The surface this binder was modelled against is a stretch of short helices and connecting loops on ankyrin repeat-containing protein BDA1-like, from Pentapetalae, where aliphatic and aromatic side chains sit among polar and charged ones. The sequence used may be just one domain of that protein.

Target: MANFMLSEAARNGNLDVLENLLRENPSVLADFRLTSLAESLLHVATKSGQLSFVHKLMKIDPGIAAELNKDGFRALDIAVIMDNLEMVKEILSFDQGLCMLKGKDQRTALHYAAIKGRTEIIDELLQSCPDSIQEVTVHGETALHLAVKSYQFDAFSVLVKWLERLSKVLIVNMGDRAGTLCCTLLFQRNNMQ

The binder was a 63-residue, two-helix minibinder that started as: SSSSSSSISKFLKKILKYLDFKEEEASKEFYKFGKKKNKKKGLKKYKKFMKAVKRLKKILKKL

Folding the sequences together gives this model.
Amino acid sequence: MANFMLSEAARNGNLDVLENLLRENPSVLADFRLTSLAESLLHVATKSGQLSFVHKLMKIDPGIAAELNKDGFRALDIAVIMDNLEMVKEILSFDQGLCMLKGKDQRTALHYAAIKGRTEIIDELLQSCPDSIQEVTVHGETALHLAVKSYQFDAFSVLVKWLERLSKVLIVNMGDRAGTLCCTLLFQRNNMQ
Amino acid sequence: SSSSSSSISKFLKKILKYLDFKEEEASKEFYKFGKKKNKKKGLKKYKKFMKAVKRLKKILKKL
């Protein structure tokens, strides 16, 4: 009964139901996490576009944002696929590191934004986490490859502008402290030169 | 600095090589838009893509 009520509250954005259930049982969200087989409440609220419900969940338990659903998507990935910029901003405001996490096929949120041509979301993701531009999928493809492969030419142009901007900082800052940071963000890979 | 520059060059060359193949496919998309009465929009997309490819080549020259 509580699991159904939580799922419906997330779907409808009903914060009153969530607050009442938390008041009755402070462990109700943890219990849902242990017993739900389908998706987290964050996935449900994100799919339903319930920004206030997402905010509340992230405030209570930010760790829920790292969970993958059965299809290999995080809530952030779903927000990107749905072209919901405000939801992307909301989720990232709690944890910018989410944009570096890999899901199904080693895809990050930026890979999905490139595939779907989400130009404003590409800006938001790269503003939060520039290093994600260099991340590759299981097939060795970056967001730039995927944008071209998916015929998302506006997304490709936005990605190139970001790459140019980051490379200019690298060239300008060669031989000083700021250049080290930009090199780390733009072209260095973990365990590689 | 030569080791870092070499890695970045290799990365950009791989992207540019892939994009040379996709230039041909992008041109085919342009012809599709021409047949769909939205010829001006298709041409604009193609020119934007080619401008972006030119920017990548310029970055490579500086490295």

All structures and binding effects here came from computation, so experiments could tell a different story. Each variant was built on and compared with the baseline, meaning the best design up to that point. Edits always refer to the binder.

Tyr18Phe, in the first helix, was predicted to leave binding about the same. It removed a hydroxyl and kept the aromatic ring. Neither version could be placed reliably on the target, so there were no trustworthy contacts to compare, and the starting design remained the baseline.

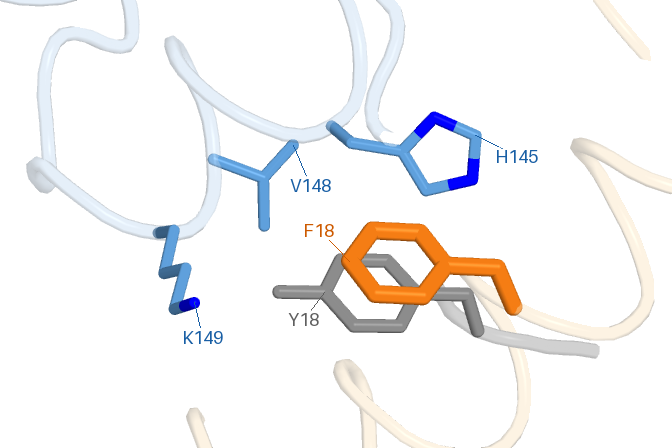
Tyr18Phe with target His145, Val148 and Lys149, showing the old side chain in gray, the new one in orange and target residues in blue. Each close-up shows one of several predicted models, with close polar atoms joined by dashes; the text goes by what most predictions agree on, which may be fewer bonds.

Ile8Asp + Glu25Ser + Phe49Lys + Ile59Val, spread over both helices, was predicted to diminish binding. Two hydrophobic side chains became charged, which could have cost packing within the binder or against the target. With the binding geometry uncertain and four edits made together, none could be singled out.

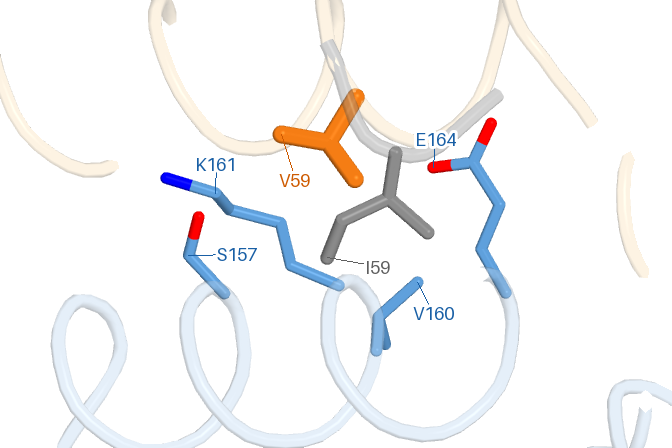
Ile59Val with target Ser157, Val160, Lys161 and Glu164, the old binder superimposed on the new pose.

Ala52Ser, in the second helix, also diminished predicted binding. Serine is more polar than alanine and less favorable in a helix. Either property might have mattered, but there was no dependable complex to check this against.

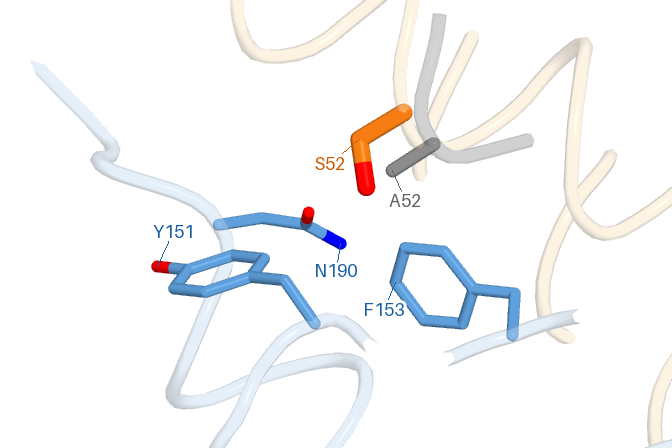
Ala52Ser with target Tyr151, Phe153 and Asn190, the old binder overlaid on the new pose.

With Ile59Leu, predicted binding hardly moved. This edit near the end of the second helix shifted a branch point while preserving size and hydrophobicity. The binder's placement stayed unresolved, and the edit was not kept.

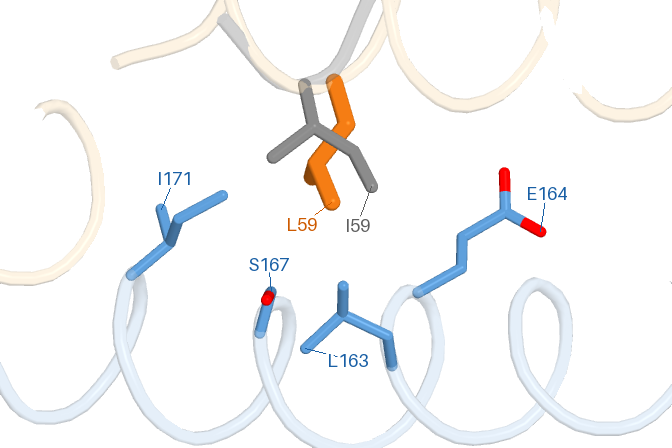
Ile59Leu with target Leu163, Glu164, Ser167 and Ile171.

Phe49Ile was predicted to diminish binding. The second helix traded a flat aromatic ring for a smaller, beta-branched side chain. No reliable contacts explained the loss, though it suggested that hydrophobicity alone was not enough at this position.

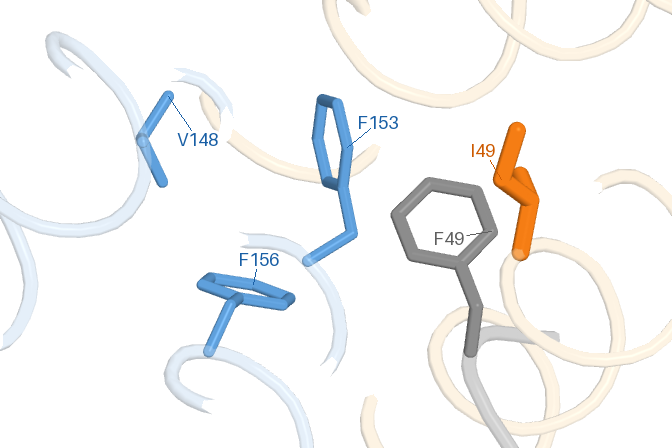
Phe49Ile with target Val148, Phe153 and Phe156.

Leu19Ala made no appreciable difference to predicted binding. It cut a large hydrophobic side chain in the first helix down to a methyl group, but neither design had a well-defined interface in which to judge that loss. The baseline kept its leucine.

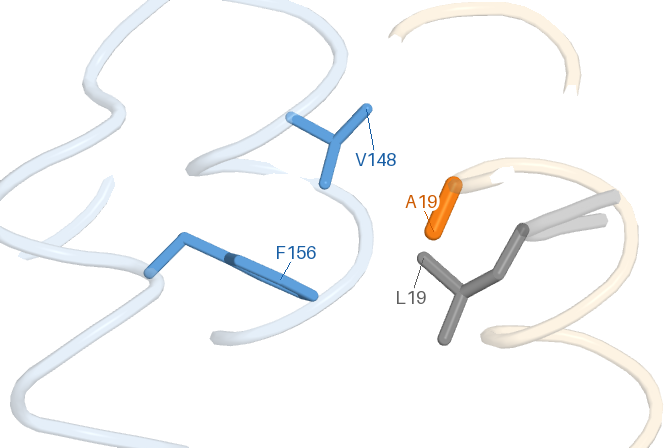
Leu19Ala with target Val148 and Phe156.

For Leu12Trp + Glu29Phe + Ala52Met + Ile59Ala, the prediction was diminished binding. Three positions gained hydrophobic bulk and one lost it, yet the binder still found no convincing seat on the target. The individual effects could not be separated, and the whole set was dropped.

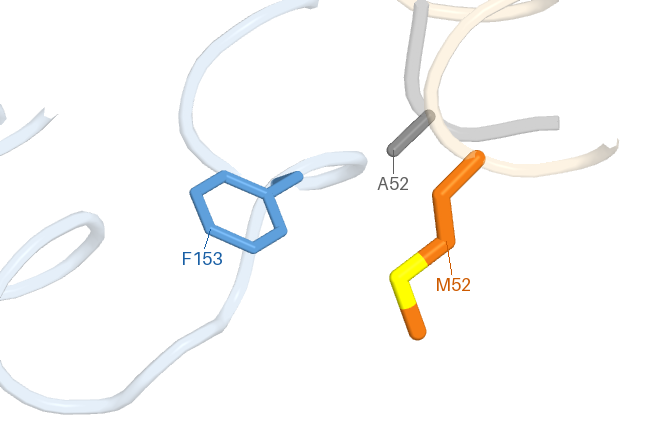
Ala52Met with target Phe153, the old binder superimposed on the new pose.

Ser7Arg left predicted binding essentially unchanged. A long, positively charged side chain early in the first helix produced no contact that could be trusted, so the starting sequence was still the baseline.

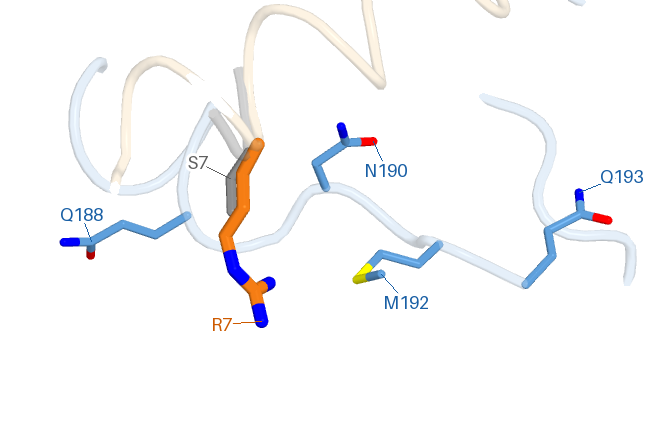
Ser7Arg with target Gln188, Asn190, Met192 and Gln193.

Ser2Pro + Ser5Ile + Phe11Leu + Ile15Val was predicted to boost binding, and the binder now took up a well-defined position. Along its first helix, Ile5 rested against target Leu170 and Met174, Leu11 against target Gln134 and Thr142, and Val15 against target Leu144. Pro2, in the binder's N-terminal loop, only grazed target Asp131.

One plausible reading is that isoleucine gave two nonpolar target residues a better partner than serine, while the smaller side chains at 11 and 15 let the helix settle closer. No variant isolated these edits, so the credit went to the set. All four entered the new baseline.

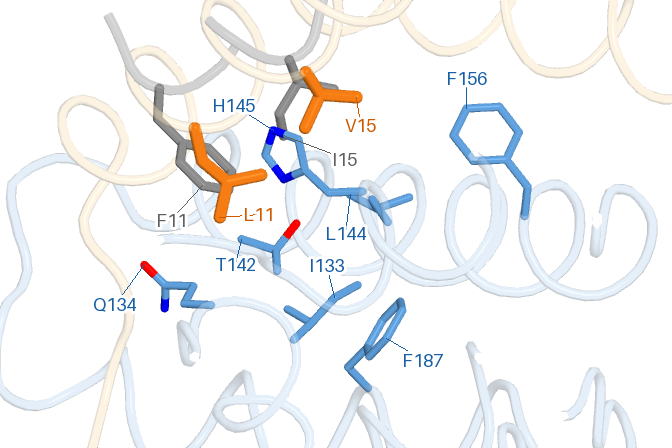
Phe11Leu and Ile15Val with target residues including Gln134, Thr142, Leu144 and His145.

Leu63Tyr, at the binder's C-terminus, was predicted to diminish binding. The leucine had lain against target Ile171, whereas with tyrosine the placement of the whole binder became uncertain again. An aliphatic side chain may have suited that isoleucine better than a larger ring with a polar tip. Leucine stayed.

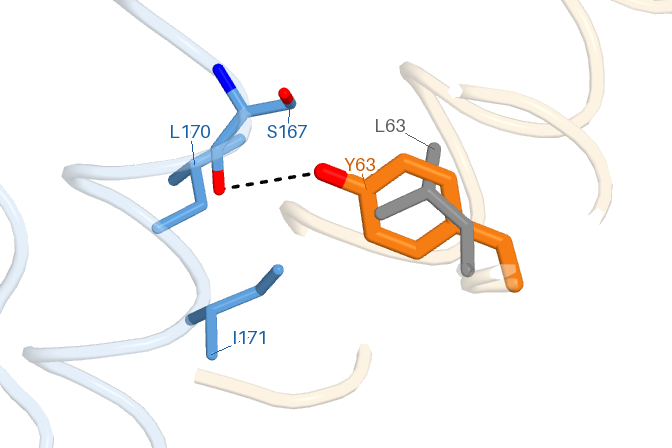
Leu63Tyr with target Ser167, Leu170 and Ile171.

Pro2Gly + Ser3Asn + Ser7Leu + Lys48Gln diminished predicted binding as well. In the baseline, binder Ser3 had hydrogen-bonded to target Asp131 and Gln134 and leaned on Leu166, while binder Lys48, in the second helix, had formed a salt bridge with target Asp154 and touched Ser157. Binder Pro2 and Ser7 had made only glancing contact with target Asp131 and Gln134, respectively.

The variant no longer docked convincingly and was discarded. Losing the charge at 48, altering the hydrogen-bonding side chain at 3 or loosening the loop with glycine could each have contributed, but the result did not distinguish among the four edits.

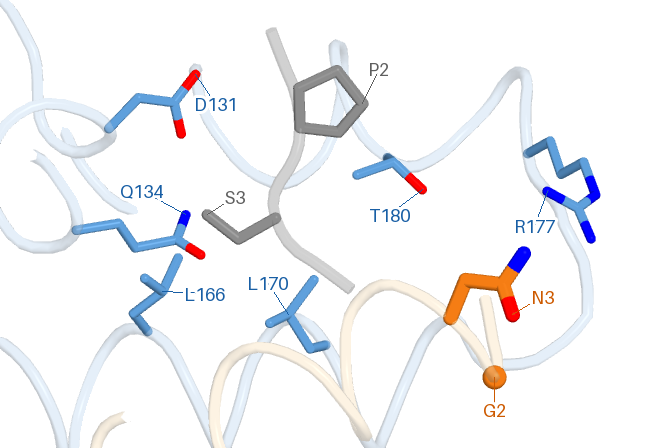
Ser3Asn and Pro2Gly with target residues including Asp131, Gln134 and Leu166, the variant overlaid on the earlier design's pose.

Glu29Tyr was predicted to boost binding greatly. The glutamate, in the first helix, had rested against target Tyr151 alone. Tyrosine kept that contact and also reached target Phe153, and far away the backbone of binder Pro2 gained a hydrogen bond to target Gln134. The likely explanation is that a ring offered the two target aromatics a broad packing surface without the cost of partly burying a carboxylate. This variant became the baseline.

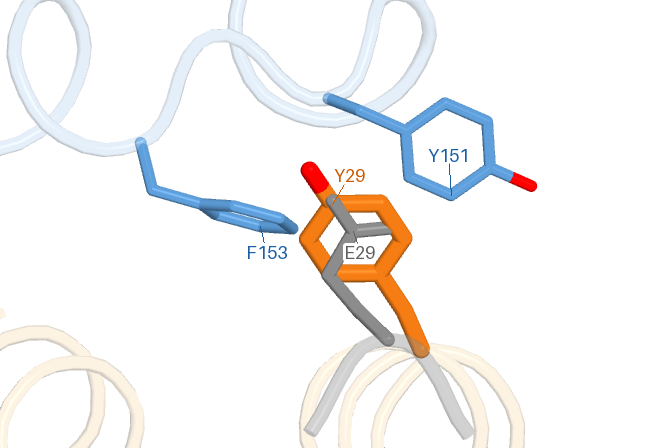
Glu29Tyr with target Tyr151 and Phe153.

Ala26Val gave a large boost in predicted binding. Sitting about one helical turn from binder Tyr29, the alanine had only brushed target Phe153, and valine made full contact with the ring. Its two extra methyl groups probably filled spare room there, enough to outweigh valine's weaker preference for helices. The edit was carried forward.

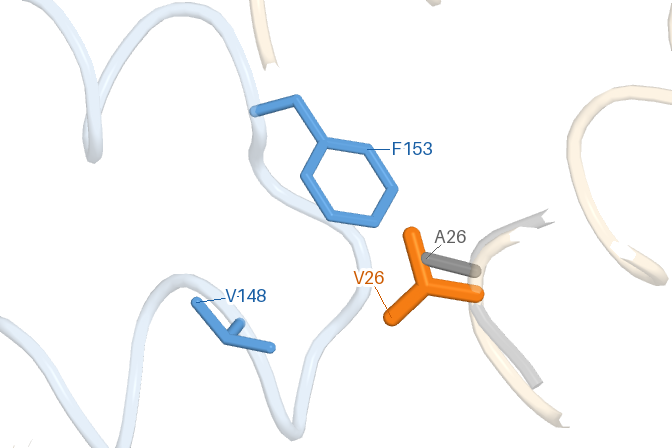
Ala26Val with target Val148 and Phe153.

Leu19Ala, made this time on the updated baseline, was predicted to diminish binding sharply. Leucine had nestled against target Val148 and Phe156, and alanine held no consistent contact with the target. Binder Tyr18 picked up target Lys149, but the N-terminal loop lost the hydrogen bond from its Ser1 backbone to target Gln134, along with those from the Ser3 backbone and side chain to target Asp131.

The truncation probably left a hydrophobic gap and shifted the binder, so leucine was retained. The same edit had looked harmless in the starting design, presumably because there was no settled interface to damage. A neutral result in a poorly defined complex says little about a residue's value in a better one.

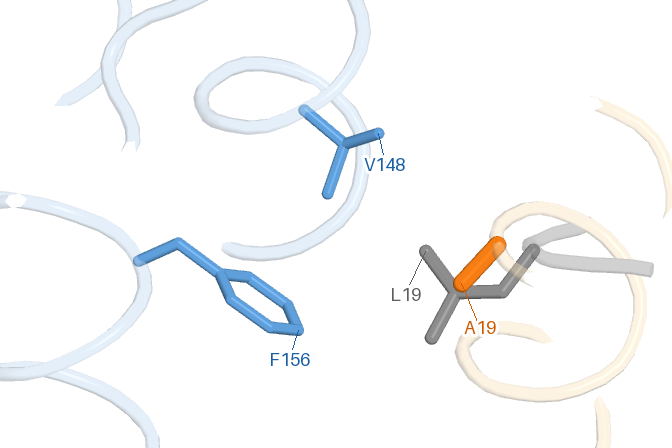
Leu19Ala with target Val148 and Phe156.

Ser1Gln had little effect on predicted binding. Both residues hydrogen-bonded to target Gln134 through the backbone, which would explain why swapping the side chain at the tip of this loop hardly mattered. The baseline kept serine.

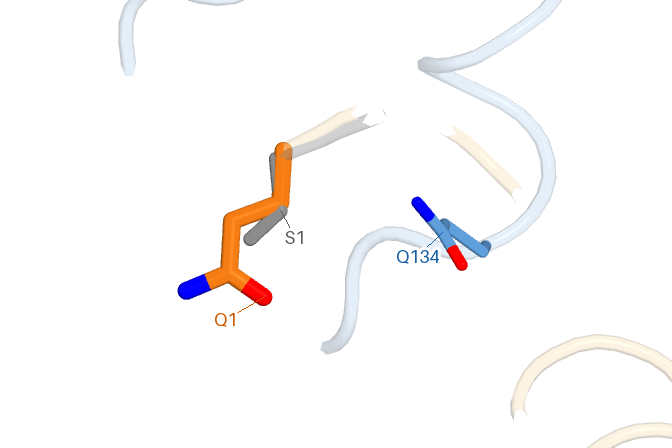
Ser1Gln with target Gln134.

The best design overall was therefore the starting sequence with Ser2Pro + Ser5Ile + Phe11Leu + Ile15Val + Ala26Val + Glu29Tyr. It was predicted to bind far better than the start, through a confidently modelled interface.

Final design: SPSSISSISKLLKKVLKYLDFKEEEVSKYFYKFGKKKNKKKGLKKYKKFMKAVKRLKKILKKL

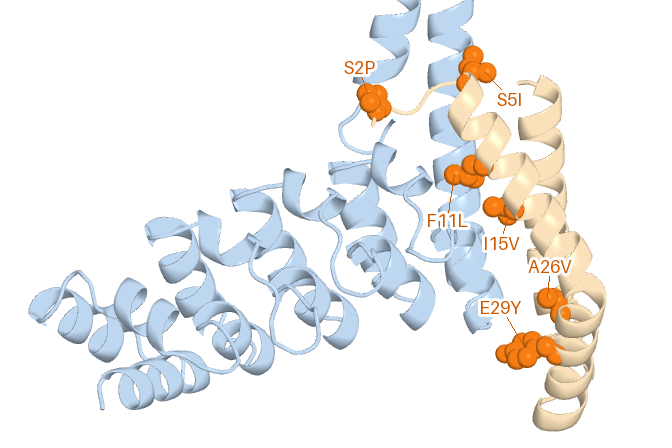
The whole final complex, with the target in pale blue, the binder in pale orange and the side chains that differ from the start as orange spheres.

What the predictions favored against this target was a long, closely fitted hydrophobic face. The clearest single gains came around target Tyr151 and Phe153, from an aromatic ring at binder position 29 and a compact, branched side chain at 26, with binder Phe30 and Phe49 also meeting Phe153. Position 19 needed more reach than alanine, and leucine supplied it against target Val148 and Phe156. Earlier in the first helix, aliphatic residues at 5, 11 and 15 were favored as a group together with Pro2, while binder Ile8 and Leu12 covered target Leu163.

On the second helix, binder Ala52 and Leu56 lay against target Phe156 and Val160, and the terminal Leu63 met target Ile171. Polar contacts completed the modelled interface, although their value was not isolated: the binder's first three residues hydrogen-bonded to target Asp131 or Gln134, binder Glu25 to target Tyr151, and binder Lys48 and Arg55 formed salt bridges with target Asp154 and Glu164, respectively.

The predictions argued against alanine at 19 and tyrosine at 63. Less securely, because those complexes were poorly defined, they also disfavored isoleucine at 49 and serine at 52. Putting charges on the hydrophobic face, or altering the N-terminal loop while removing the Lys48 charge, fared poorly in combination and would be best avoided too.